# Side-chain substitutions in a minibinder against AGR386Cp

The site on AGR386Cp, a protein from Eremothecium, poses a problem of mixed chemistry. Its strands and loops place aliphatic side chains beside histidines and acidic groups, so a binder must cover nonpolar surface without stranding polar neighbours. All structures and outcomes here were computed, and none was measured.

Target sequence: MSESSYIITLKKGADLAKVRESIEQIGGSILHEHSLINGLSVKLPEVTALEQIKSQHDDLIQHIEKDQEMHILDN

Starting binder, a 73-residue design with three helices: SEEEEEEAKVEEIVELVVEELRKFKKENKDERALRKAFMYLMRYFKREFKSPKVFRKLYMKARAEFLKILKEQ

Predicted complex (target, then binder):
Amino acid sequence: MSESSYIITLKKGADLAKVRESIEQIGGSILHEHSLINGLSVKLPEVTALEQIKSQHDDLIQHIEKDQEMHILDN
Amino acid sequence: SEEEEEEAKVEEIVELVVEELRKFKKENKDERALRKAFMYLMRYFKREFKSPKVFRKLYMKARAEFLKILKEQ
Repeated sequence: MSESSYIITLKKGADLAKVRESIEQIGGSILHEHSLINGLSVKLPEVTALEQIKSQHDDLIQHIEKDQEMHILDN
Repeated sequence: SEEEEEEAKVEEIVELVVEELRKFKKENKDERALRKAFMYLMRYFKREFKSPKVFRKLYMKARAEFLKILKEQ
């Protein structure tokens, strides 16, 4: 099983619920919602699911990070 | 000035970050996950702030509050 976790940060004013629904529709899970920064911590069943979300919501997404070891102040 | 506008927001943003981290901790008891949440919030504001000086002020204040949250029962 090749599941991975990501942090998806949306653009200001973007509809977080729209992206959340798309993630759930493709079999993903919402781990946390980071309301302050309009971000979602998600678990996706496979890497192709991430590419589908990116393609579908390119206009809403500001930034995507893989959920991994700490990258404090890493630019 | 943009720098003065950003500086004026620092205390408000610190309060919002603290509230977000306390909510996160209540939902998730894993310290490693909480540290990641703090990191993602700080990386977000680093991208949003134009002044590195003001961002560093924000970071130092938020980090002090985060460390207090880590010590709470």

A script chose substitutions in the binder, and each trial was compared with the template, the best design up to that point.

## Trial 1: E20D + Y40L + L41M

Binder Glu20 hydrogen-bonded to the backbone of target Ser35 and touched Leu36. In helix 2, Tyr40 met target Ile7, Glu65 and Asp67, and Leu41 met Ile37. Predicted binding was essentially unaffected, and the template stayed.

The binder shifted, with Asp20 hydrogen-bonding to target His32 and His34 and Met41 reaching His34 and Ile37. The Tyr40 hydrogen bond and Lys36 salt bridge to target Asp67 disappeared, perhaps cancelling the gains.

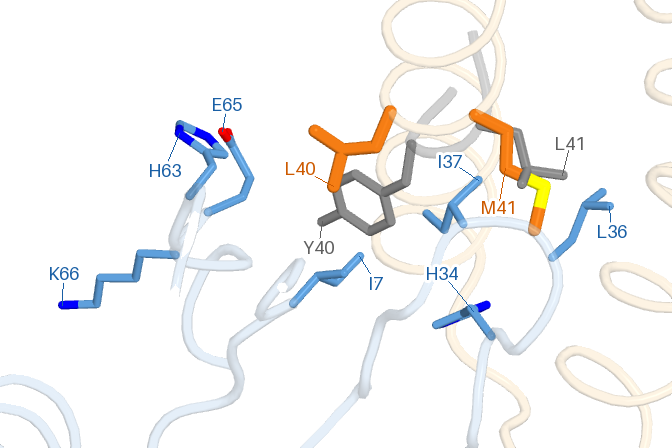
Y40L + L41M near target Ile7, His34, Ile37 and Glu65, with old side chains gray, new ones orange and target residues blue. In every panel, a dashed line is a polar contact in that particular model; a bond that most other predictions lack is treated as absent in the text.

## Trial 2: N28H + A37V

Binder Asn28, in a loop, hydrogen-bonded to target His32, while Ala37 in helix 2 grazed His34. The model rated the variant level with the template, which was retained.

His28 reproduced the asparagine's contacts and Val37 remained marginal, so the larger side chains apparently added little.

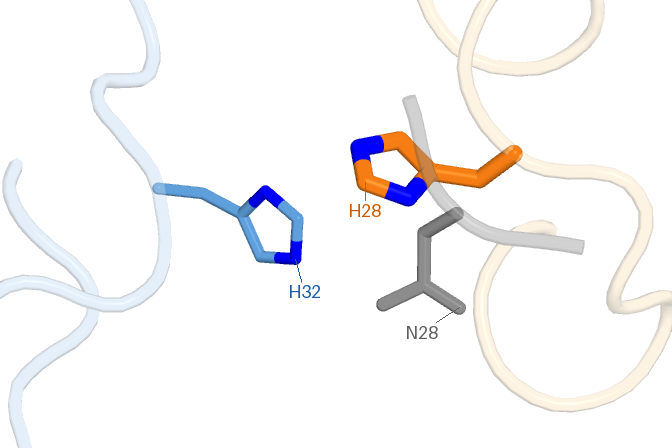
N28H beside target His32.

## Trial 3: F24M

Binder Phe24, in helix 1, lay against target His32 and His34. After F24M, the binder was predicted to bind more loosely.

Met24 touched only His32, and the hydrogen bonds from binder Glu20 and Asn28 were lost. A flat ring probably supports the histidine pair better than a flexible chain does.

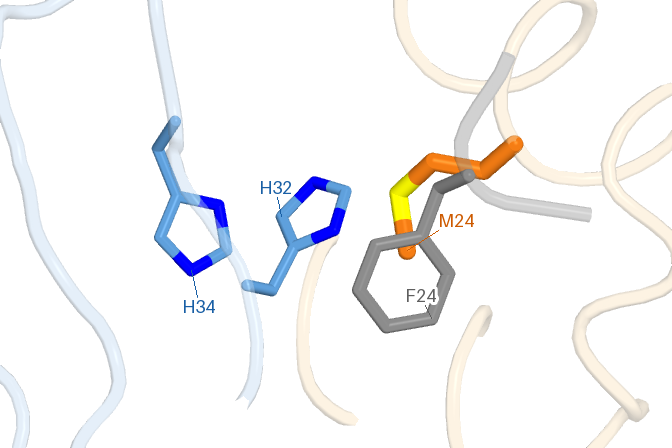
F24M with target His32 and His34.

## Trial 4: V17R

Binder Val17, in helix 1, lightly brushed target Leu36. With V17R, predicted binding suffered severely.

The model could not place the variant reliably, so its contacts are unknown. A long, charged side chain may fit poorly beside this nonpolar loop residue.

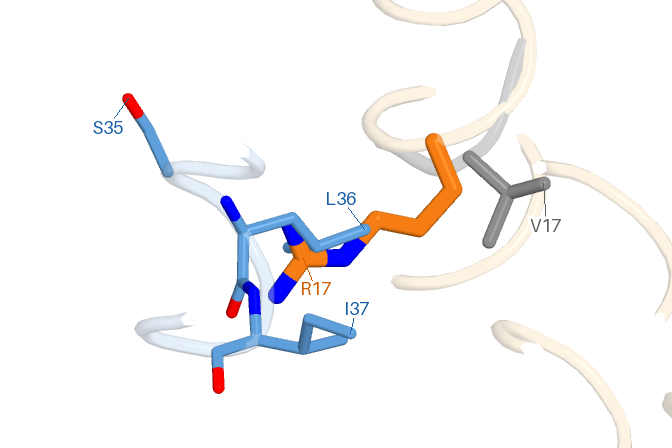
V17R laid onto the earlier design's pose, near target Ser35, Leu36 and Ile37.

## Trial 5: F24M + N28G

Binder Phe24 and Asn28 both touched target His32, and Phe24 also covered His34. By the model's reckoning, the variant was a weaker binder than the template.

Met24 again missed His34, Gly28 made no lasting contact, and binder Glu20 and Phe45 left target Leu36. F24M alone had been unfavourable, so the glycine's share was unclear.

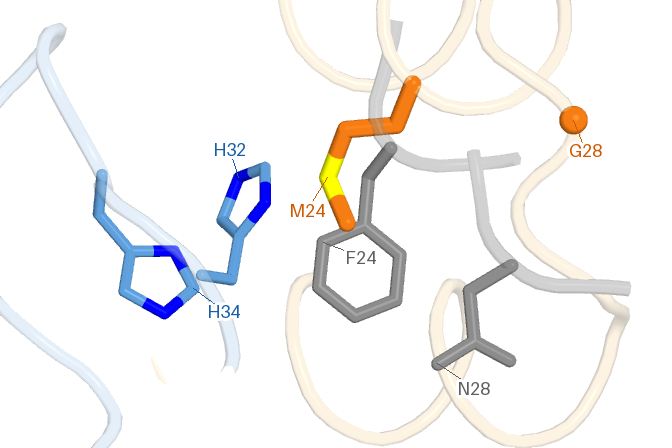
F24M + N28G with target His32 and His34.

## Trial 6: E20D + A33M + Y40L

Binder Glu20 met target Ser35 and Leu36, Tyr40 met Ile7, Glu65 and Asp67, and Ala33 in helix 2 had no consistent partner. After these substitutions, the binder was expected to bind tighter, and it became the template.

In a shifted pose, Met33 lay across target Ser5, Tyr6, Ile7 and Asp67, while Leu40 kept Ile7 and Glu65. Binder Asp20 bonded to target His32 and His34, Glu27 bonded to His32, and Phe24 reached Ser41. Trial 1 shared E20D and Y40L without a net gain, which suggested that the surface covered by Met33 mattered, although A33M was never tested alone.

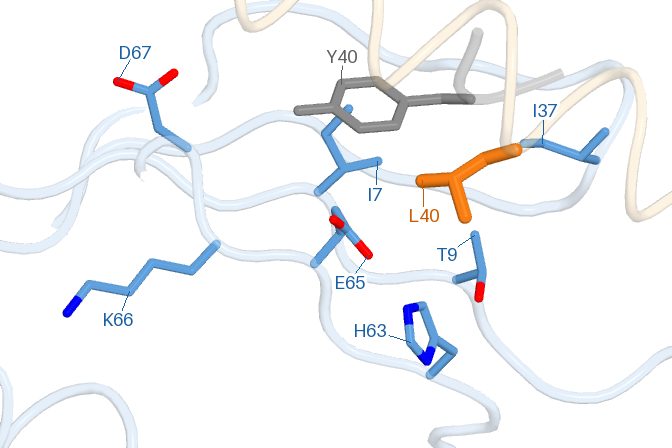
Y40L near target Ile7, Glu65 and Asp67.

## Trial 7: K36R + Y44V

In helix 2, binder Lys36 lay along target Glu65, Lys66 and Asp67, forming a salt bridge with Glu65, and Tyr44 rested on Ile37. Modelled binding declined with this pair.

Arg36 moved its salt bridge to target Asp67 and bonded to the Ser5 and Glu65 backbones, while Val44 still touched Ile37. The smaller valine may have covered less surface, but neither substitution was isolated.

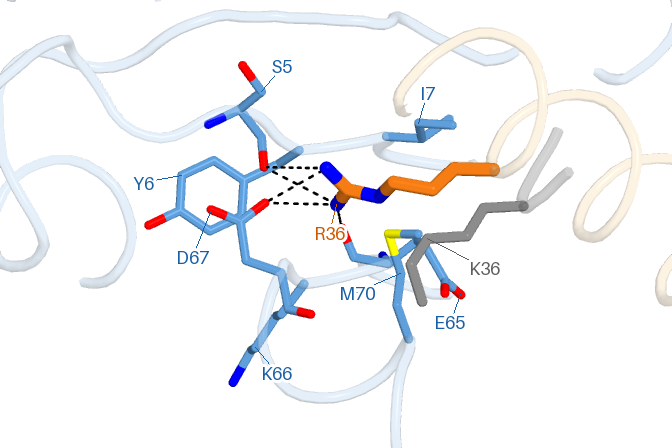
K36R near target Ser5, Glu65, Asp67 and Met70.

## Trial 8: Y59H + L67K

Binder Tyr59 and Leu67, in helix 3, had no persistent target contact in this template. The model judged the variant a stronger binder, and both substitutions were carried forward.

Neither new residue engaged the target, so the contacts did not explain the gain. An effect on the binder's own fold or surface was possible.

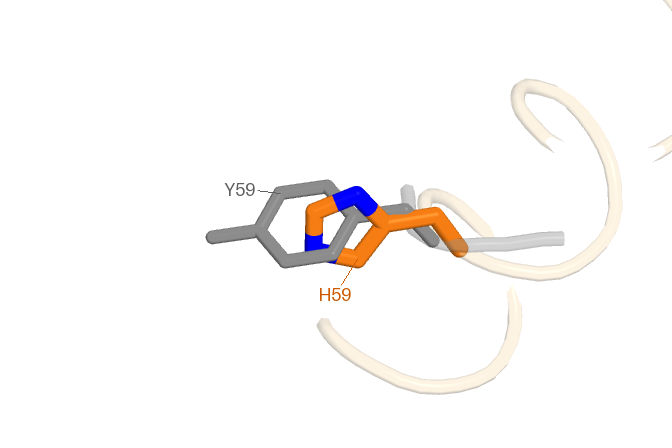
Y59H, with no target residue close enough to be drawn.

## Trial 9: F24M

Binder Phe24 now spanned target His32, His34 and Ser41. After F24M on this template, predicted binding was much looser.

The pose moved, Met24 kept only His32, and binder Asp20 lost its hold on His34. The ring seemed to position its polar neighbour as well as providing packing.

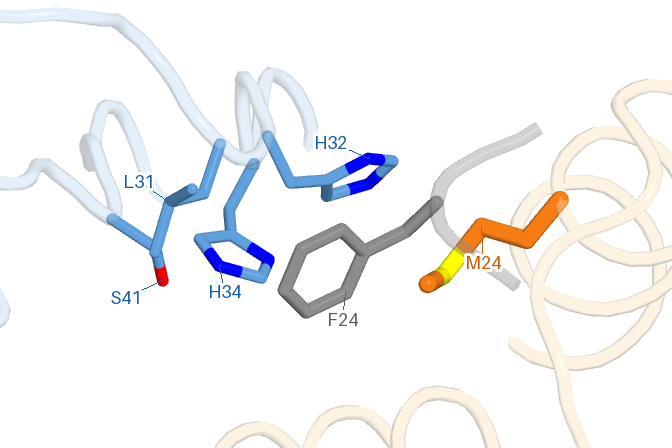
F24M near target His32, His34 and Ser41.

## Trial 10: L41M

Binder Leu41, in helix 2, touched target Leu36 and Ile37. With L41M, computed binding improved, and the variant became the template.

Met41 touched only Ile37, and a backbone hydrogen bond between binder Asp20 and target His32 disappeared, so added contacts were not the explanation. The unbranched chain may fit more easily here, although the combination containing it in trial 1 had been neutral.

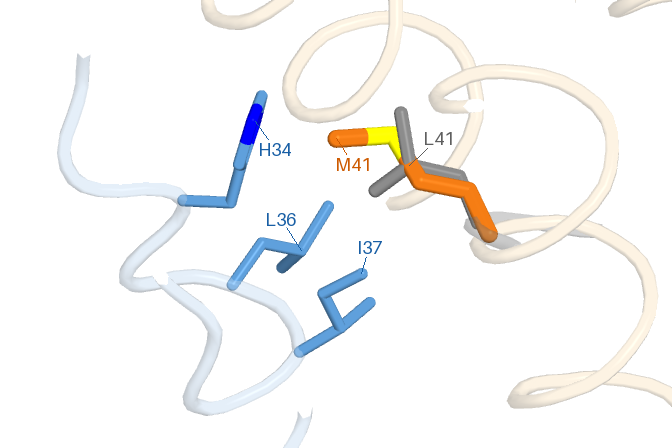
L41M near target His34, Leu36 and Ile37.

## Trial 11: L16K + D20Y + L40I

Binder Leu16 rested on target Leu36, Asp20 bonded to His32 and His34, and Leu40 met Ile7 and Glu65. By the model's estimate, the variant bound less well than the template.

Lys16 still touched target Leu36, but Tyr20 lost the His32 bond and Ile40 lost Glu65. In the altered pose, binder Phe24 left target His34 and Ser41. The bulky tyrosine may have displaced helix 1, though any of the substitutions could have contributed.

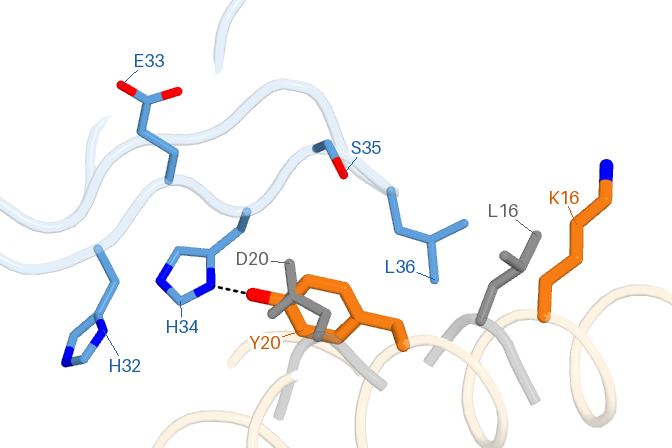
D20Y + L16K near target His32, His34 and Leu36.

## Trial 12: D20L + F24L

Binder Asp20 and Phe24 together held target His32 and His34. After their replacement, binding was expected to be far weaker.

No dependable pose emerged. Leucine offers neither a hydrogen-bonding side chain nor a flat ring, so the pair probably removed both means of engaging the histidines.

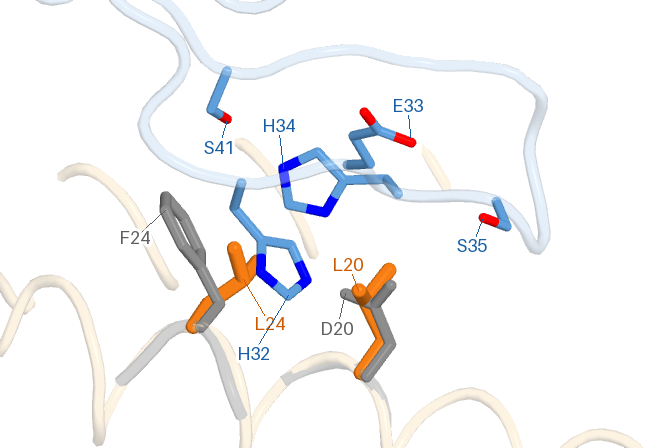
D20L + F24L laid onto the earlier design's pose, near target His32, His34 and Ser41.

## Trial 13: D20E + D30S

Binder Asp20 bonded to the target histidines, while Asp30, in a loop, sat near the like charge of target Asp67. Predicted binding suffered with these substitutions.

Ser30 removed that charge pairing, but Glu20 turned to the backbone of target Ser35 and Leu36. The pose changed, breaking the bond from binder Glu27 to target His32 and the salt bridge from binder Arg32 to target Asp67. The shorter aspartate may suit this template better, although D30S was not assessed separately.

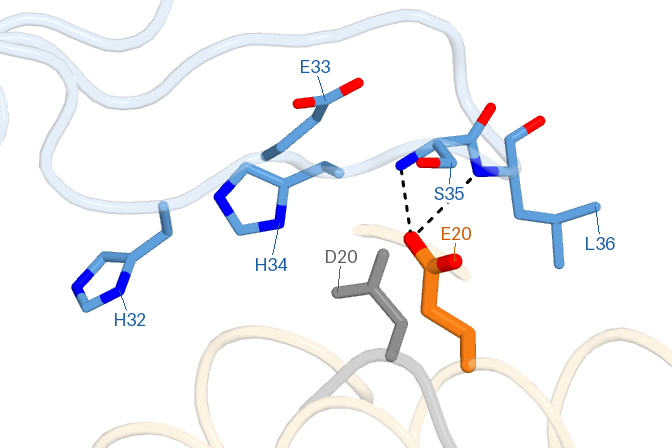
D20E near target His34, Ser35 and Leu36.

## Trial 14: E27K + M33E

Binder Glu27, in helix 1, hydrogen-bonded to target His32, and Met33 covered Ser5, Ile7 and Asp67. The model made this variant a much weaker binder than the template.

Lys27 found no stable partner, Glu33 bonded to target His32, and binder Asp20 lost both histidines as the pose shifted. Removing an acceptor near His32 and bringing an acid near Ile7 and Asp67 were both plausible causes.

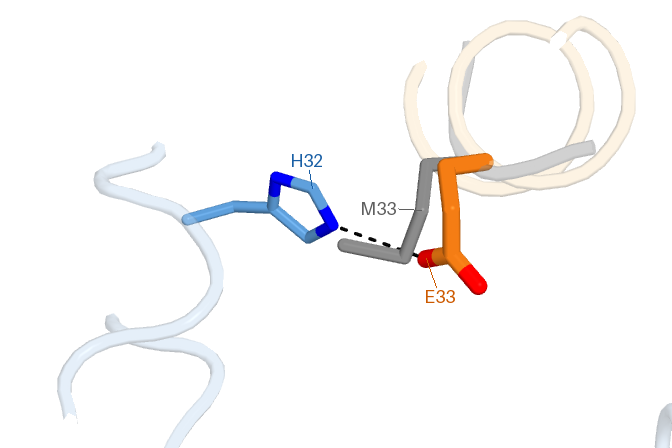
M33E with target His32, the old binder laid onto the new pose.

## Trial 15: K23R

Binder Lys23, in helix 1, only skimmed target His32. After K23R, the binder was predicted to bind as before, and the template stood.

Arg23 was equally peripheral, consistent with an exchange that preserved charge at the interface edge.

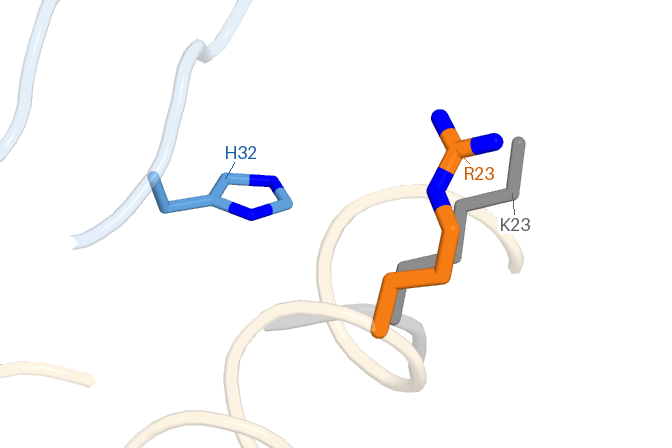
K23R beside target His32.

## Trial 16: F24M

Binder Phe24 still covered target His32, His34 and Ser41 in the template carrying Met41. With F24M, modelled binding fell sharply.

Met24 retained only His32, the binder moved, and its Asp20 lost both histidines. New salt bridges from binder Lys36 and Arg43 evidently did not compensate.

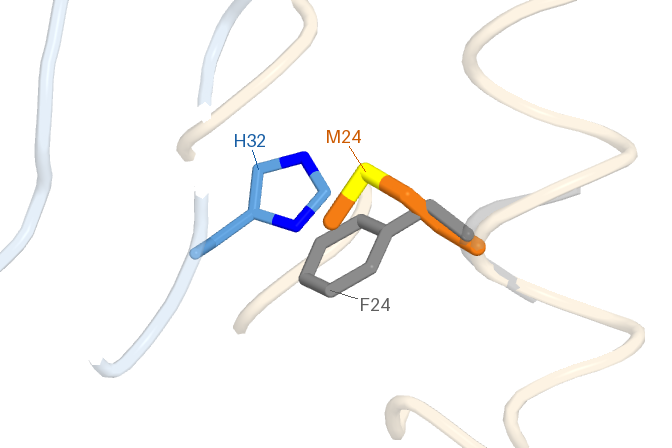
F24M with target His32, the old binder laid onto the new pose.

## Trial 17: K23F + E27M + R43E

Binder Lys23 grazed target His32, Glu27 hydrogen-bonded to it, and Arg43 in helix 2 brushed His63. The model placed the variant below the template in binding strength.

Phe23 settled against target His32, but Met27 and Glu43 made no regular contact. The lost hydrogen bond, or a new acid in the vicinity of target Glu65, may have outweighed the added packing.

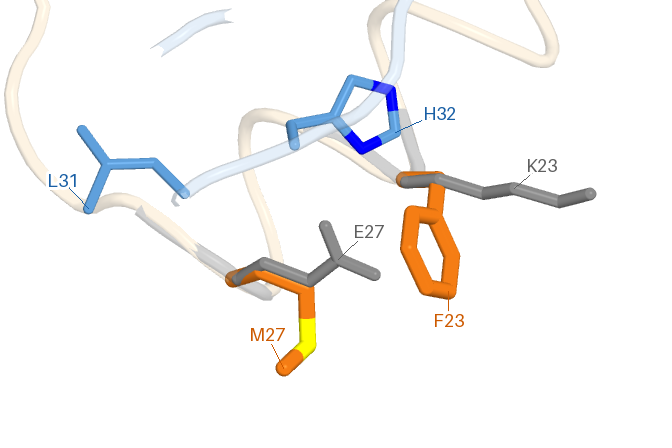
E27M + K23F near target Leu31 and His32.

## Trial 18: A37S

Binder Ala37 made slight contact with target Ile7 and His34. After A37S, the binder was expected to bind more loosely.

Ser37 stayed marginal, additionally grazing target Ser41, and the contacts offered no clear explanation. An unpaired hydroxyl may be costly here, whereas nonpolar valine had been tolerated alongside N28H.

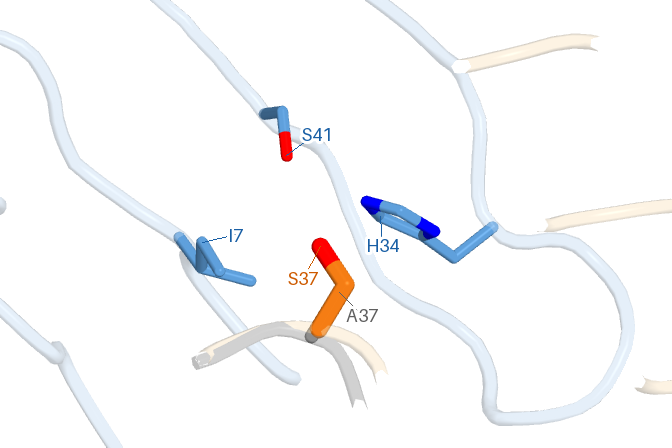
A37S near target Ile7, His34 and Ser41.

## Trial 19: F45L

Binder Phe45, in helix 2, leaned on target Leu36. With F45L, predicted binding weakened.

Leu45 did not maintain that contact, and binder Leu16 lost it too. The larger ring probably completed a nonpolar cluster around the target leucine.

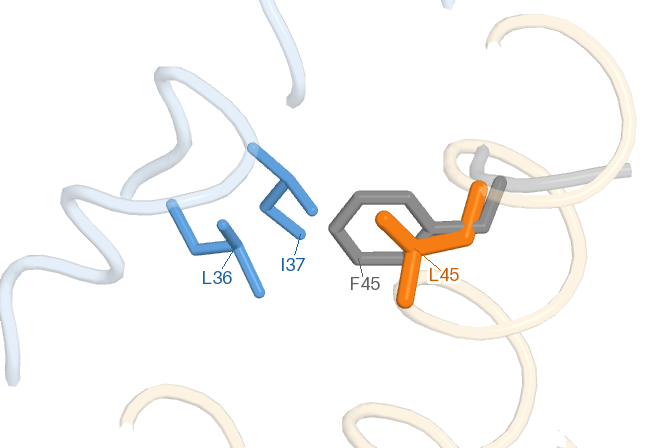
F45L near target Leu36 and Ile37.

## Final design

The best design came from trial 10 and carried E20D + A33M + Y40L + L41M + Y59H + L67K. It was predicted to bind far better than the starting design, with a confidently modelled interface.

Final sequence: SEEEEEEAKVEEIVELVVEDLRKFKKENKDERMLRKAFMLMMRYFKREFKSPKVFRKLHMKARAEFKKILKEQ

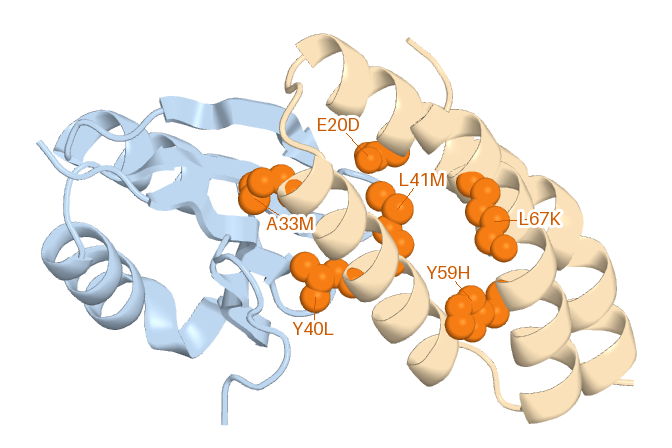
The final complex, with the target pale blue, the binder pale orange and side chains that differ from the start as orange spheres.

## What the target wants from a binder

The predictions favoured an aromatic ring at binder position 24, against target His32, His34 and Ser41, flanked by hydrogen-bonding acids at positions 20 and 27. Phe24 had the strongest evidence, since methionine was unfavourable on every template tested. Support for Asp20 and Glu27 came from combined substitutions.

Elsewhere, the preferred design covered the target's aliphatic residues with nonpolar side chains. Binder Leu16, Val17 and Phe45 surrounded target Leu36, Met41 and Tyr44 met Ile37, and Met33 and Leu40 covered Ile7. Binder Arg32 and Lys36 supplied positive charge for target Asp67 and Glu65, respectively.

The predictions argued against arginine at binder position 17, serine at 37, a smaller side chain at 45 and, less directly, an acid at 33. Variants that loosened the hold on the target histidines generally fared poorly, even when they gained salt bridges elsewhere.